A tryptophan near the end of the chain, with a phenylalanine two places beyond it, marks this site on the centrosomal protein of 19 kDa from Stentor coeruleus. The rest of the site is mostly strands and loops, with part of a helix. The design facing it is a 92-residue minibinder. All structures and binding changes here come from computation, and none has been observed experimentally.

Target sequence: MSKDFMPRRFGLKFEPPTIILEYKIPSKNKLYLHIMPMPELEPSHDPYDWLEILRKEHKPFLDAKVIEEDQILSLIEKLQDNLIGESMEGSEEGSEDHEDWVF

Starting binder: SEEEELIEVSEAEVERVLELYDTDPMSPEMLRKFKEAIAKLLRRRKFLLRLGKLEEAEEEFEEKARDAWMFFAMGGDPGNFMPVNLNGEASQ

The predicted pose of the binder on its target:
């Protein structure tokens, strides 16, 4: 595997629940996405079980030497929180930043 | 601003920016929208450069182009996407 793989950010997609890793290959000077769908995710699931599944299925992108455990758990929990929030209410948000992105 | 909207951006300039981003995940419709967003951001950058705001022009362009790229790669659905910084990094 290339040594110049550099993680940059994550992204979350909520429907279906998905974790996205933005990474750079500096030798190509180009950004890439690794897309990790979790369509079976439920609010009741243990985030630690999903952490293990994701690390195994998506090697080497979430290797413990590259991405901290707490980071991945936080992402899973945000996806689980969204699943709960969708069943309870429509939350009000500031939507101006989203409008800027879709020019 | 009206001045910003009049600034010309060529297809070649847009394509040069696209070389920095993997667009394979995008549908043809999302790619078209991404190109339109890049054109808009390029006009904004040129506008800021005309005002002498060099750092602001580059920082804003880079941030918004990356966000647009991920947004359209994920299907372009407002409210269905959220970027998240790596742990331990200052907010960008």
């Amino acid at each position: 595997m290339s040594k110049d793989f550099m993680p940059r950010r994550f992204g979350l997609k909520f429907e279906p629940p998905t974790i996205i890793l933005e990474y750079k290959i500096p030798s190509k000077n180009k950004l890439y996405l690794h897309i990790m769908p979790m369509p079976e995710l439920e609010p009741s699931h243990d985030p630690y079980d999903w952490l293990e599944i994701l690390r195994k299925e998506h090697k080497p992108f979430l290797d413990a030497k590259v991405i901290e455990e707490d980071q991945i758990l936080s992402l899973i929990e945000k996806l689980q929180d969204n699943l709960i929030g969708e069943s309870m209410e429509g939350s009000e948000e500031g939507s101006e930043d989203h409008e800027d992105w879709v020019f | 601003s009206e001045e910003e909207e009049l600034i010309e951006v060529s297809e070649a300039e847009v394509e040069r920016v696209l070389e920095l981003y993997d667009t394979d995940p995008m549908s043809p419709e999302m790619l078209r929208k991404f190109k339109e967003a890049i054109a808009k951001l390029l006009r904004r950058r040129k506008f800021l450069l005309r005002l002498g705001k060099l750092e602001e022009a580059e920082e804003e362009f880079e941030e918004k182009a990356r966000d647009a790229w991920m947004f359209f790669a994920m299907g372009g659905d407002p409210g269905n996407f959220m970027p998240v910084n790596l742990n331990g990094e200052a907010s960008q």

At the start, the binder's short strand pairs with the target's backbone at Phe10 and Leu12, and the preceding loop bonds to target Phe14. The binder's fourth helix lies across target Arg9, Glu22, Leu33 and Trp101, while another loop pairs with target Leu31.

The first mutant has asparagine in place of binder Asp67, and modelled binding moves neither up nor down. The salt bridge to target Arg9 becomes a hydrogen bond, and this fourth-helix side chain shifts its packing from target Trp101 to Phe103. A neutral partner seems to serve the arginine about as well, and the starting design stays.

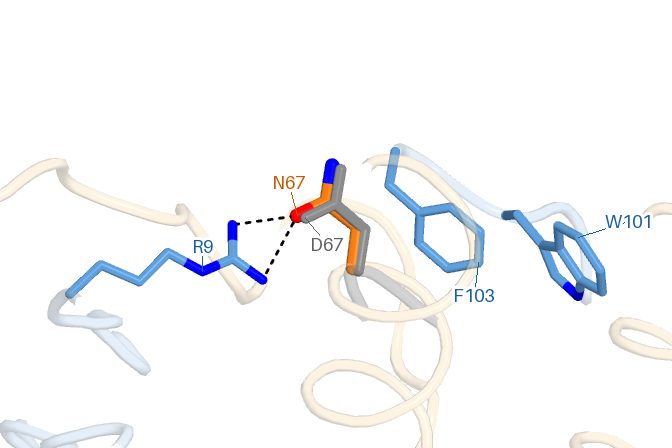
Asparagine in place of Asp67 near target Arg9, Trp101 and Phe103, with the old side chain gray, the new one orange and target residues blue. Only one of the repeated predictions is pictured each time, with dashes for its possible hydrogen bonds; the text follows the consensus of the predictions, so the two can differ.

Methionine in place of binder Leu86 is predicted to leave the design just as able to bind. Both hydrophobic side chains rest on target Arg8, Arg9 and Phe10 from the loop after the binder's strand. New backbone hydrogen bonds to target Gln71 and Lys78 bring no evident advantage, and leucine is retained.

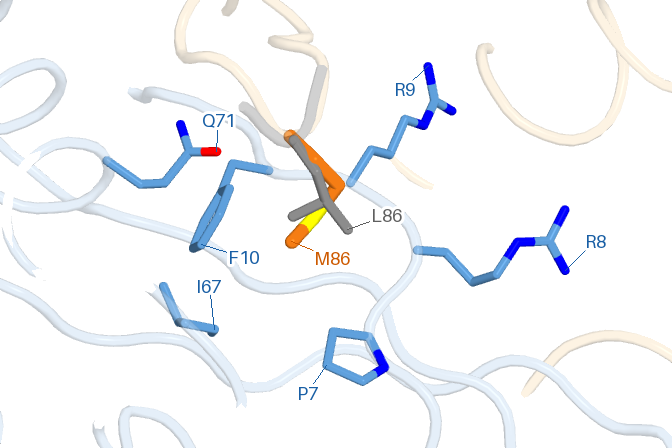
Methionine in place of Leu86, with target Arg8, Arg9, Phe10 and Gln71.

With aspartate in place of binder Leu20 and histidine in place of Val84, the complex is expected to form less readily. Position 20 keeps its backbone bond to target Leu31. In the strand, histidine still meets target Phe10 and Leu75 but loses Leu12, and binder bonds to target Lys13 and Gln71 disappear. A polar ring may suit this hydrophobic patch poorly, although either substitution could be responsible.

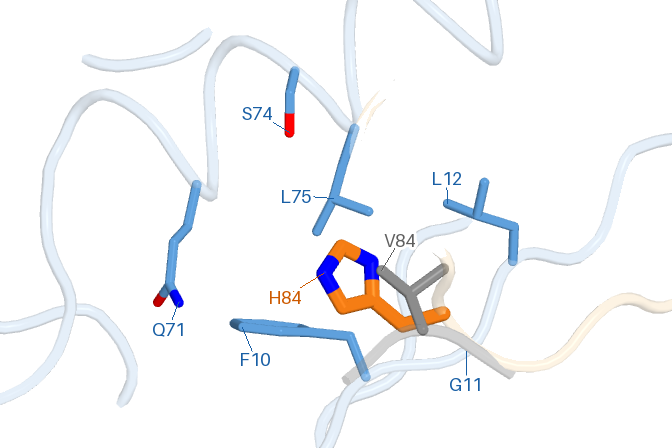
Histidine in place of Val84, with target Phe10, Leu12 and Leu75.

Isoleucine in place of binder Pro83 is predicted to benefit binding. Proline packs only on target Trp101, whereas isoleucine also reaches Arg9. Its strand neighbours Phe81 and Met82 gain target Leu12, and binder Phe71 gains target Phe103, though Val84 loses its packing on target Phe10. A branched hydrophobic residue probably suits both the strand conformation and the space between arginine and tryptophan. This becomes the best design so far, and the next mutants build on it.

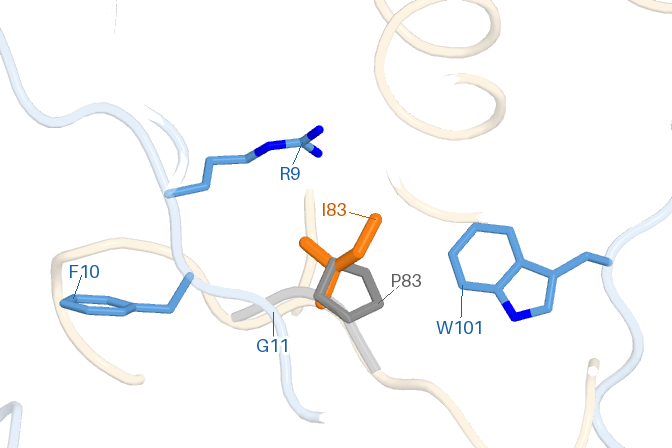
Isoleucine in place of Pro83, with target Arg9, Phe10, Gly11 and Trp101.

Tryptophan in place of binder Phe81, together with leucine in place of Ile83, moves modelled binding downward. The larger ring gives up packing on target Gly11, Leu12 and Trp101, and leucine holds only Arg9. Binder Phe71 also loses both of the target's tail aromatics. The pair seems to unsettle the cluster around the tail, with neither substitution separately to blame.

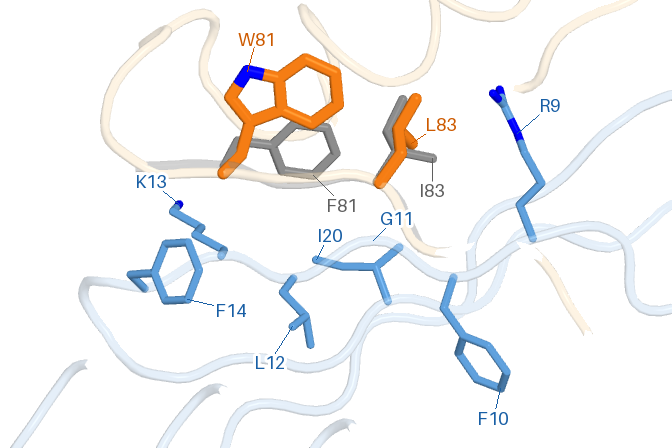
Tryptophan in place of Phe81 and leucine in place of Ile83, with target Arg9, Gly11, Leu12 and Lys13.

Asparagine in place of binder Asp67, now alongside Ile83, should leave the design about as able to bind, by the model's account. A hydrogen bond to target Arg9 again replaces the salt bridge, while binder Phe71 slips off target Phe103. The charge appears dispensable in this background too, but aspartate stays.

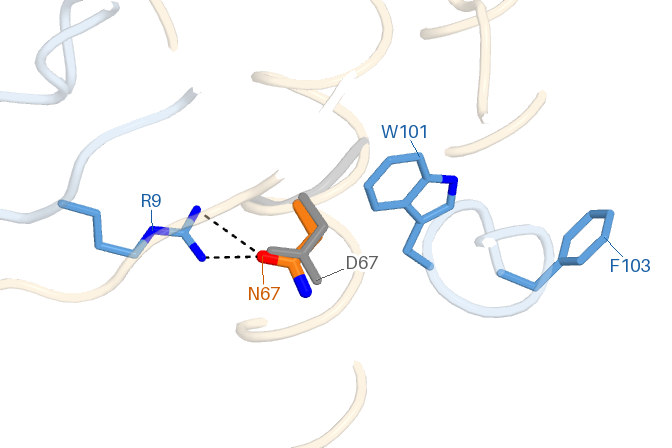
Asparagine in place of Asp67, with target Arg9, Trp101 and Phe103.

If the binder takes phenylalanine in place of Leu41, its complex is predicted to form about as readily. Leucine, in the third helix, has no lasting contact with the target, while the new ring reaches target Phe103. Binder Arg66 also gains a backbone bond to target Arg9. The contacts do not explain the lack of benefit, and the substitution is not kept.

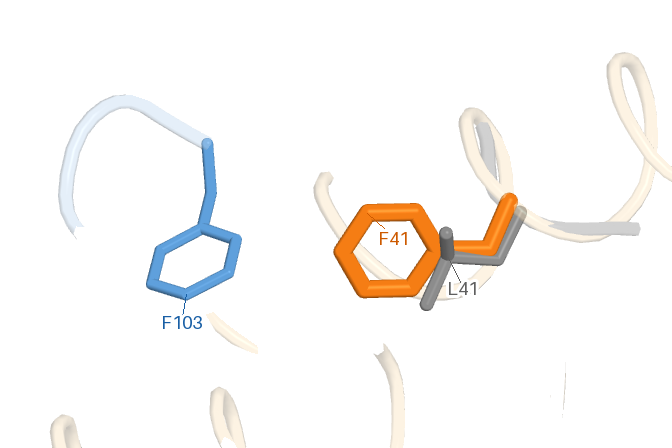
Phenylalanine in place of Leu41, with target Phe103.

Histidine in place of binder Phe71 is computed to be detrimental to binding. From the fourth helix, phenylalanine touches both target Trp101 and Phe103, but histidine keeps only the tryptophan. Binder Met70 also loses target Leu33, and Met74 its backbone bond to target Lys13. The smaller, more polar ring is probably a poorer partner for two hydrophobic aromatics.

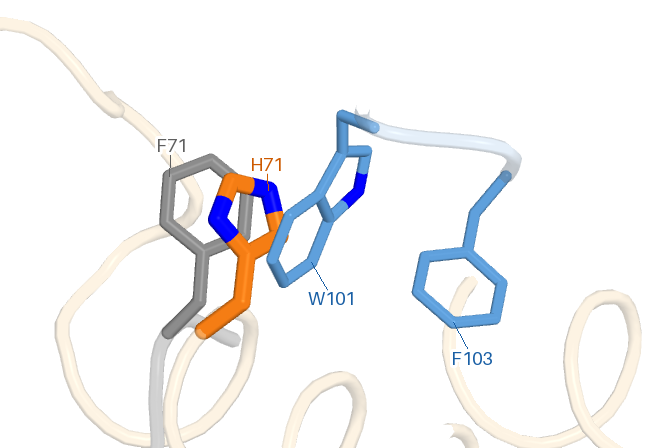
Histidine in place of Phe71, with target Trp101 and Phe103.

With glutamine in place of binder Met70 and methionine in place of Val84, predicted binding falls sharply. Glutamine hydrogen-bonds to target Glu22 and stays on Leu33. Methionine at 84 keeps the strand pairing and adds packing on target Phe10, while binder Met82 loses target Leu12. These modest shifts do not account for so large a drop, and the two substitutions cannot be separated.

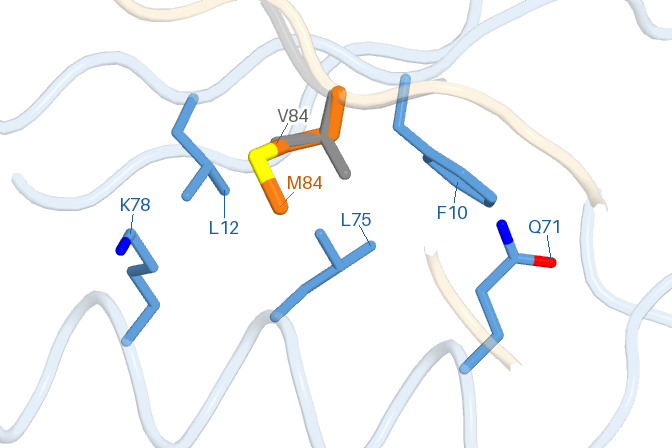
Methionine in place of Val84, with target Phe10, Leu12 and Leu75.

Glutamate in place of binder Met70 is expected to leave the design less able to bind. It retains methionine's packing on target Glu22 and Leu33 and gains a salt bridge to Arg9, but brings its negative charge close to that of Glu22. Binder Phe71 and Phe72 lose target Phe103. Repulsion and the cost of burying a charge plausibly outweigh the new bridge.

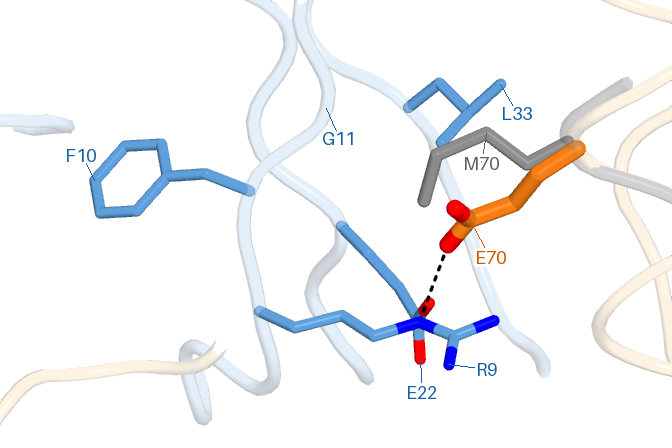
Glutamate in place of Met70, with target Arg9, Glu22 and Leu33.

Given serine in place of both binder Asp22 and Ile83, the modelled complex forms less readily. In the loop, Ser22 preserves the backbone bond to target Leu31 and the packing on Tyr32. Ser83 hardly reaches the target, giving up Arg9 and Trp101, and binder Phe81 and Phe71 lose target Trp101 and Phe103, respectively. Lost hydrophobic bulk at 83 is the likelier cause, though it is not tested alone.

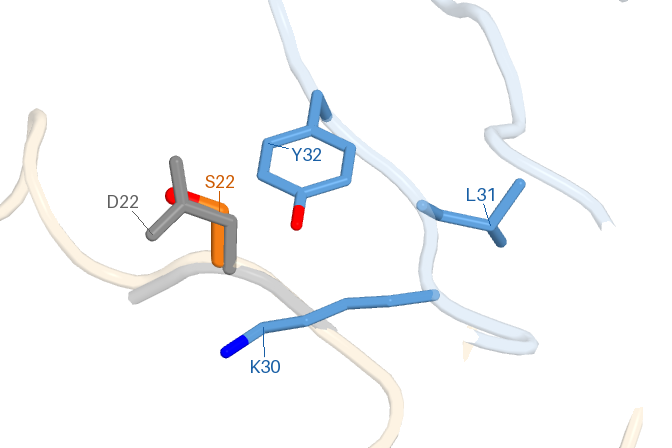
Serine in place of Asp22, with target Lys30, Leu31 and Tyr32.

Glutamate in place of binder Asp67 is predicted to harm binding. Despite having the same charge, the longer side chain drops the salt bridge to target Arg9 and lies against Phe103. Binder Arg66 also comes off target Arg9, and Phe81 off target Gly11 and Leu12. Since asparagine is tolerated, a short polar group that meets the arginine seems to matter more than charge.

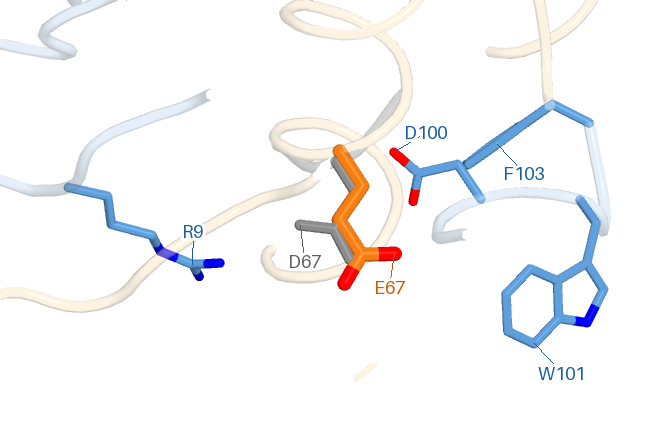
Glutamate in place of Asp67, with target Arg9, Trp101 and Phe103.

Per the model, leucine in place of binder Asn80 moves binding downward. Asparagine, just before the strand, makes hydrogen bonds to the backbone of target Phe14 and Glu15. Leucine abandons these for target Leu12, Lys13 and Trp101, while binder Phe81 is displaced from target Gly11, Leu12 and Trp101. The new contacts apparently cannot replace a polar anchor that holds the strand's entry in position.

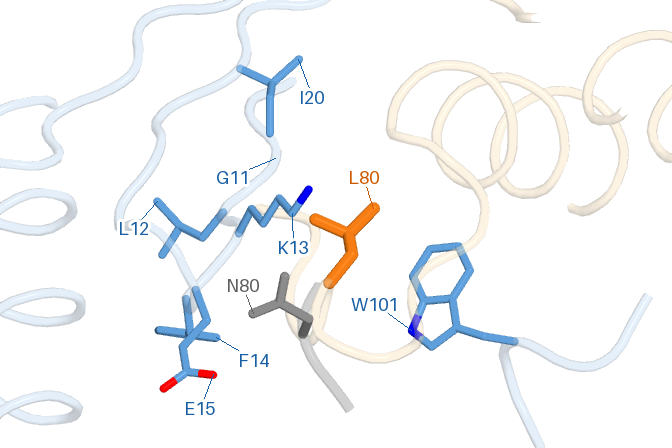
Leucine in place of Asn80, with target Leu12, Lys13, Phe14, Glu15 and Trp101.

Tyrosine in place of binder Asn80, with valine in place of Ile83, is predicted to leave the design far less able to bind. Tyrosine only grazes target Leu12 and Lys13, and the bonds to Phe14 and Glu15 are gone. The shorter valine no longer packs on target Arg9 or Trp101. Losing two holds along one strand may explain the size of the drop, though their shares are unknown.

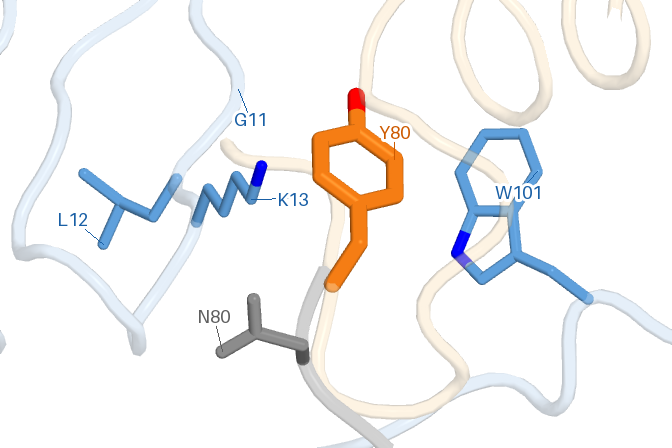
Tyrosine in place of Asn80, with the old binder laid onto the new pose, near target Leu12, Lys13 and Trp101.

With leucine in place of binder Asp67 and glutamine in place of Phe71, the complex is expected to form less readily. Leucine trades the bridge to target Arg9 for packing on Trp101. Glutamine bonds to the backbone of target Phe103 but gives up the aromatic packing, and binder Phe81 and Ile83 both lose target Trp101. Either substitution could contribute, judging by the single mutants at these positions.

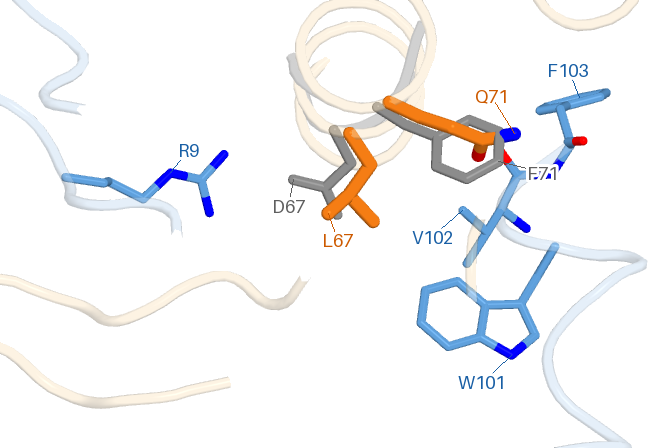
Leucine in place of Asp67 and glutamine in place of Phe71, with target Arg9, Trp101 and Phe103.

Proline in place of both binder Met70 and Ala73 is computed to be detrimental. Both prolines pack on target Leu33, which alanine only brushes, but position 70 loses target Glu22. Binder Arg66 comes off target Leu31, and Ala68 off target Phe103. Proline lacks the backbone hydrogen that a helix needs, so the pair may strain the fourth helix.

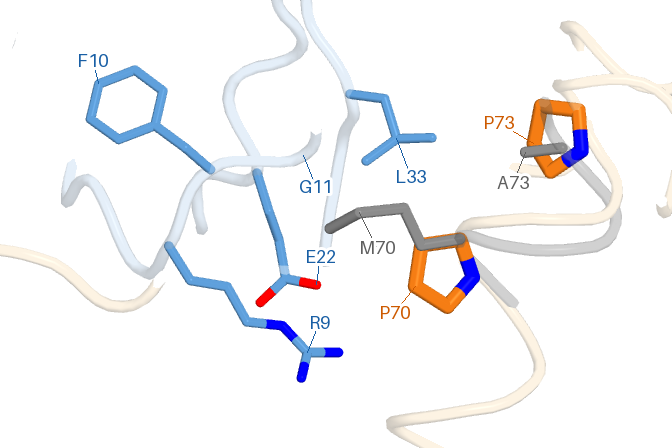
Proline in place of Met70 and Ala73, with target Arg9, Glu22 and Leu33.

Tyrosine in place of binder Leu86 leaves modelled binding about level. The ring keeps target Pro7 and Arg8, loses Phe10 and adds a hydrogen bond to the backbone of target Val66. As with methionine, this loop position seems to accept another large side chain, and leucine remains.

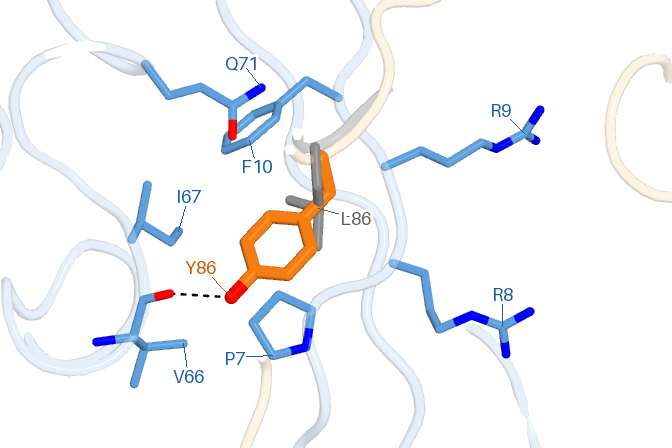
Tyrosine in place of Leu86, with target Pro7, Arg8, Phe10 and Val66.

Serine in place of binder Ala65, with alanine in place of Met74, is predicted to leave the design better able to bind. Both lie in the fourth helix, and position 65 has no stable target contact before or after. Ala74 keeps the backbone bond to target Lys13 but sheds methionine's packing on Ile20 and Ile35. Binder Met70 now reaches target Ile20 and Asn80 packs on target Phe14, although Phe81 loses target Leu12. Less bulk may let the helix settle more snugly, but neither substitution can be credited alone. Both are kept.

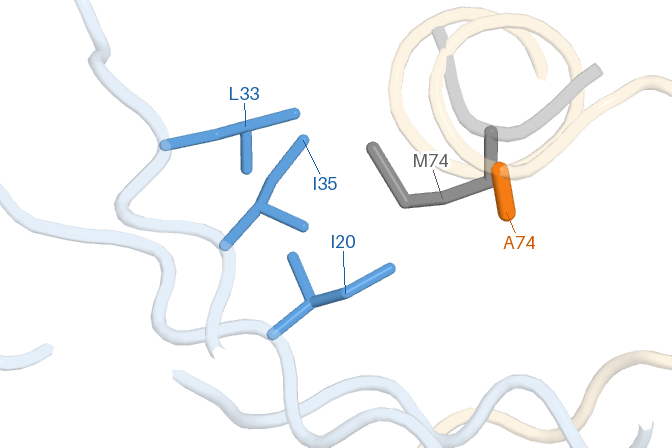
Alanine in place of Met74, with target Ile20, Leu33 and Ile35.

That mutant is the best design overall, carrying Ser65, Ala74 and Ile83. It is predicted to bind better than the starting design, and its interface is modelled with confidence.

Final binder: SEEEELIEVSEAEVERVLELYDTDPMSPEMLRKFKEAIAKLLRRRKFLLRLGKLEEAEEEFEEKSRDAWMFFAAGGDPGNFMIVNLNGEASQ

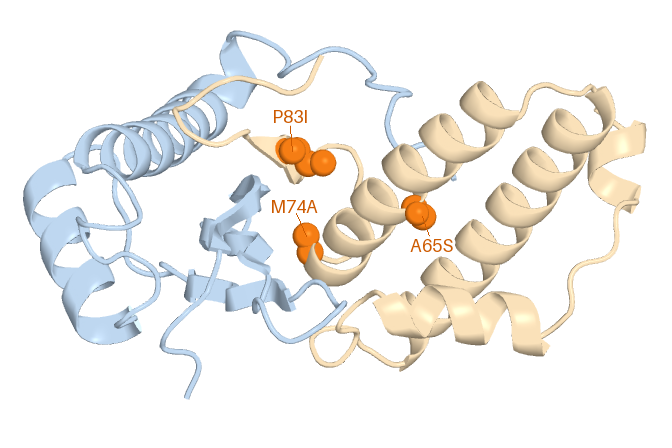
The whole final complex, with the target pale blue, the binder pale orange and side chains that differ from the start as orange spheres.

The predictions favor a binder whose strand pairs with target Phe10 and Leu12, entered through an asparagine at binder position 80 that bonds to the backbone of target Phe14 and Glu15. They favor hydrophobic side chains around the target's tail: phenylalanine at binder position 71 against Trp101 and Phe103, and isoleucine at 83 between Arg9 and Trp101. Binder Phe81 and Val84 are worth retaining, though their replacements are only tested in pairs. On the binder's fourth helix, position 67 suits a short polar partner for target Arg9, and position 70 suits methionine over target Ile20, Glu22 and Leu33. Alanine at 74 is favored in combination with serine at 65, while position 86 tolerates several large side chains.

The predictions argue against acid at binder position 70, a longer acid at 67, a polar residue at 71, a bulky replacement at 80 and paired prolines in the helix. An added salt bridge or packing contact is not in itself enough to improve predicted binding to this target.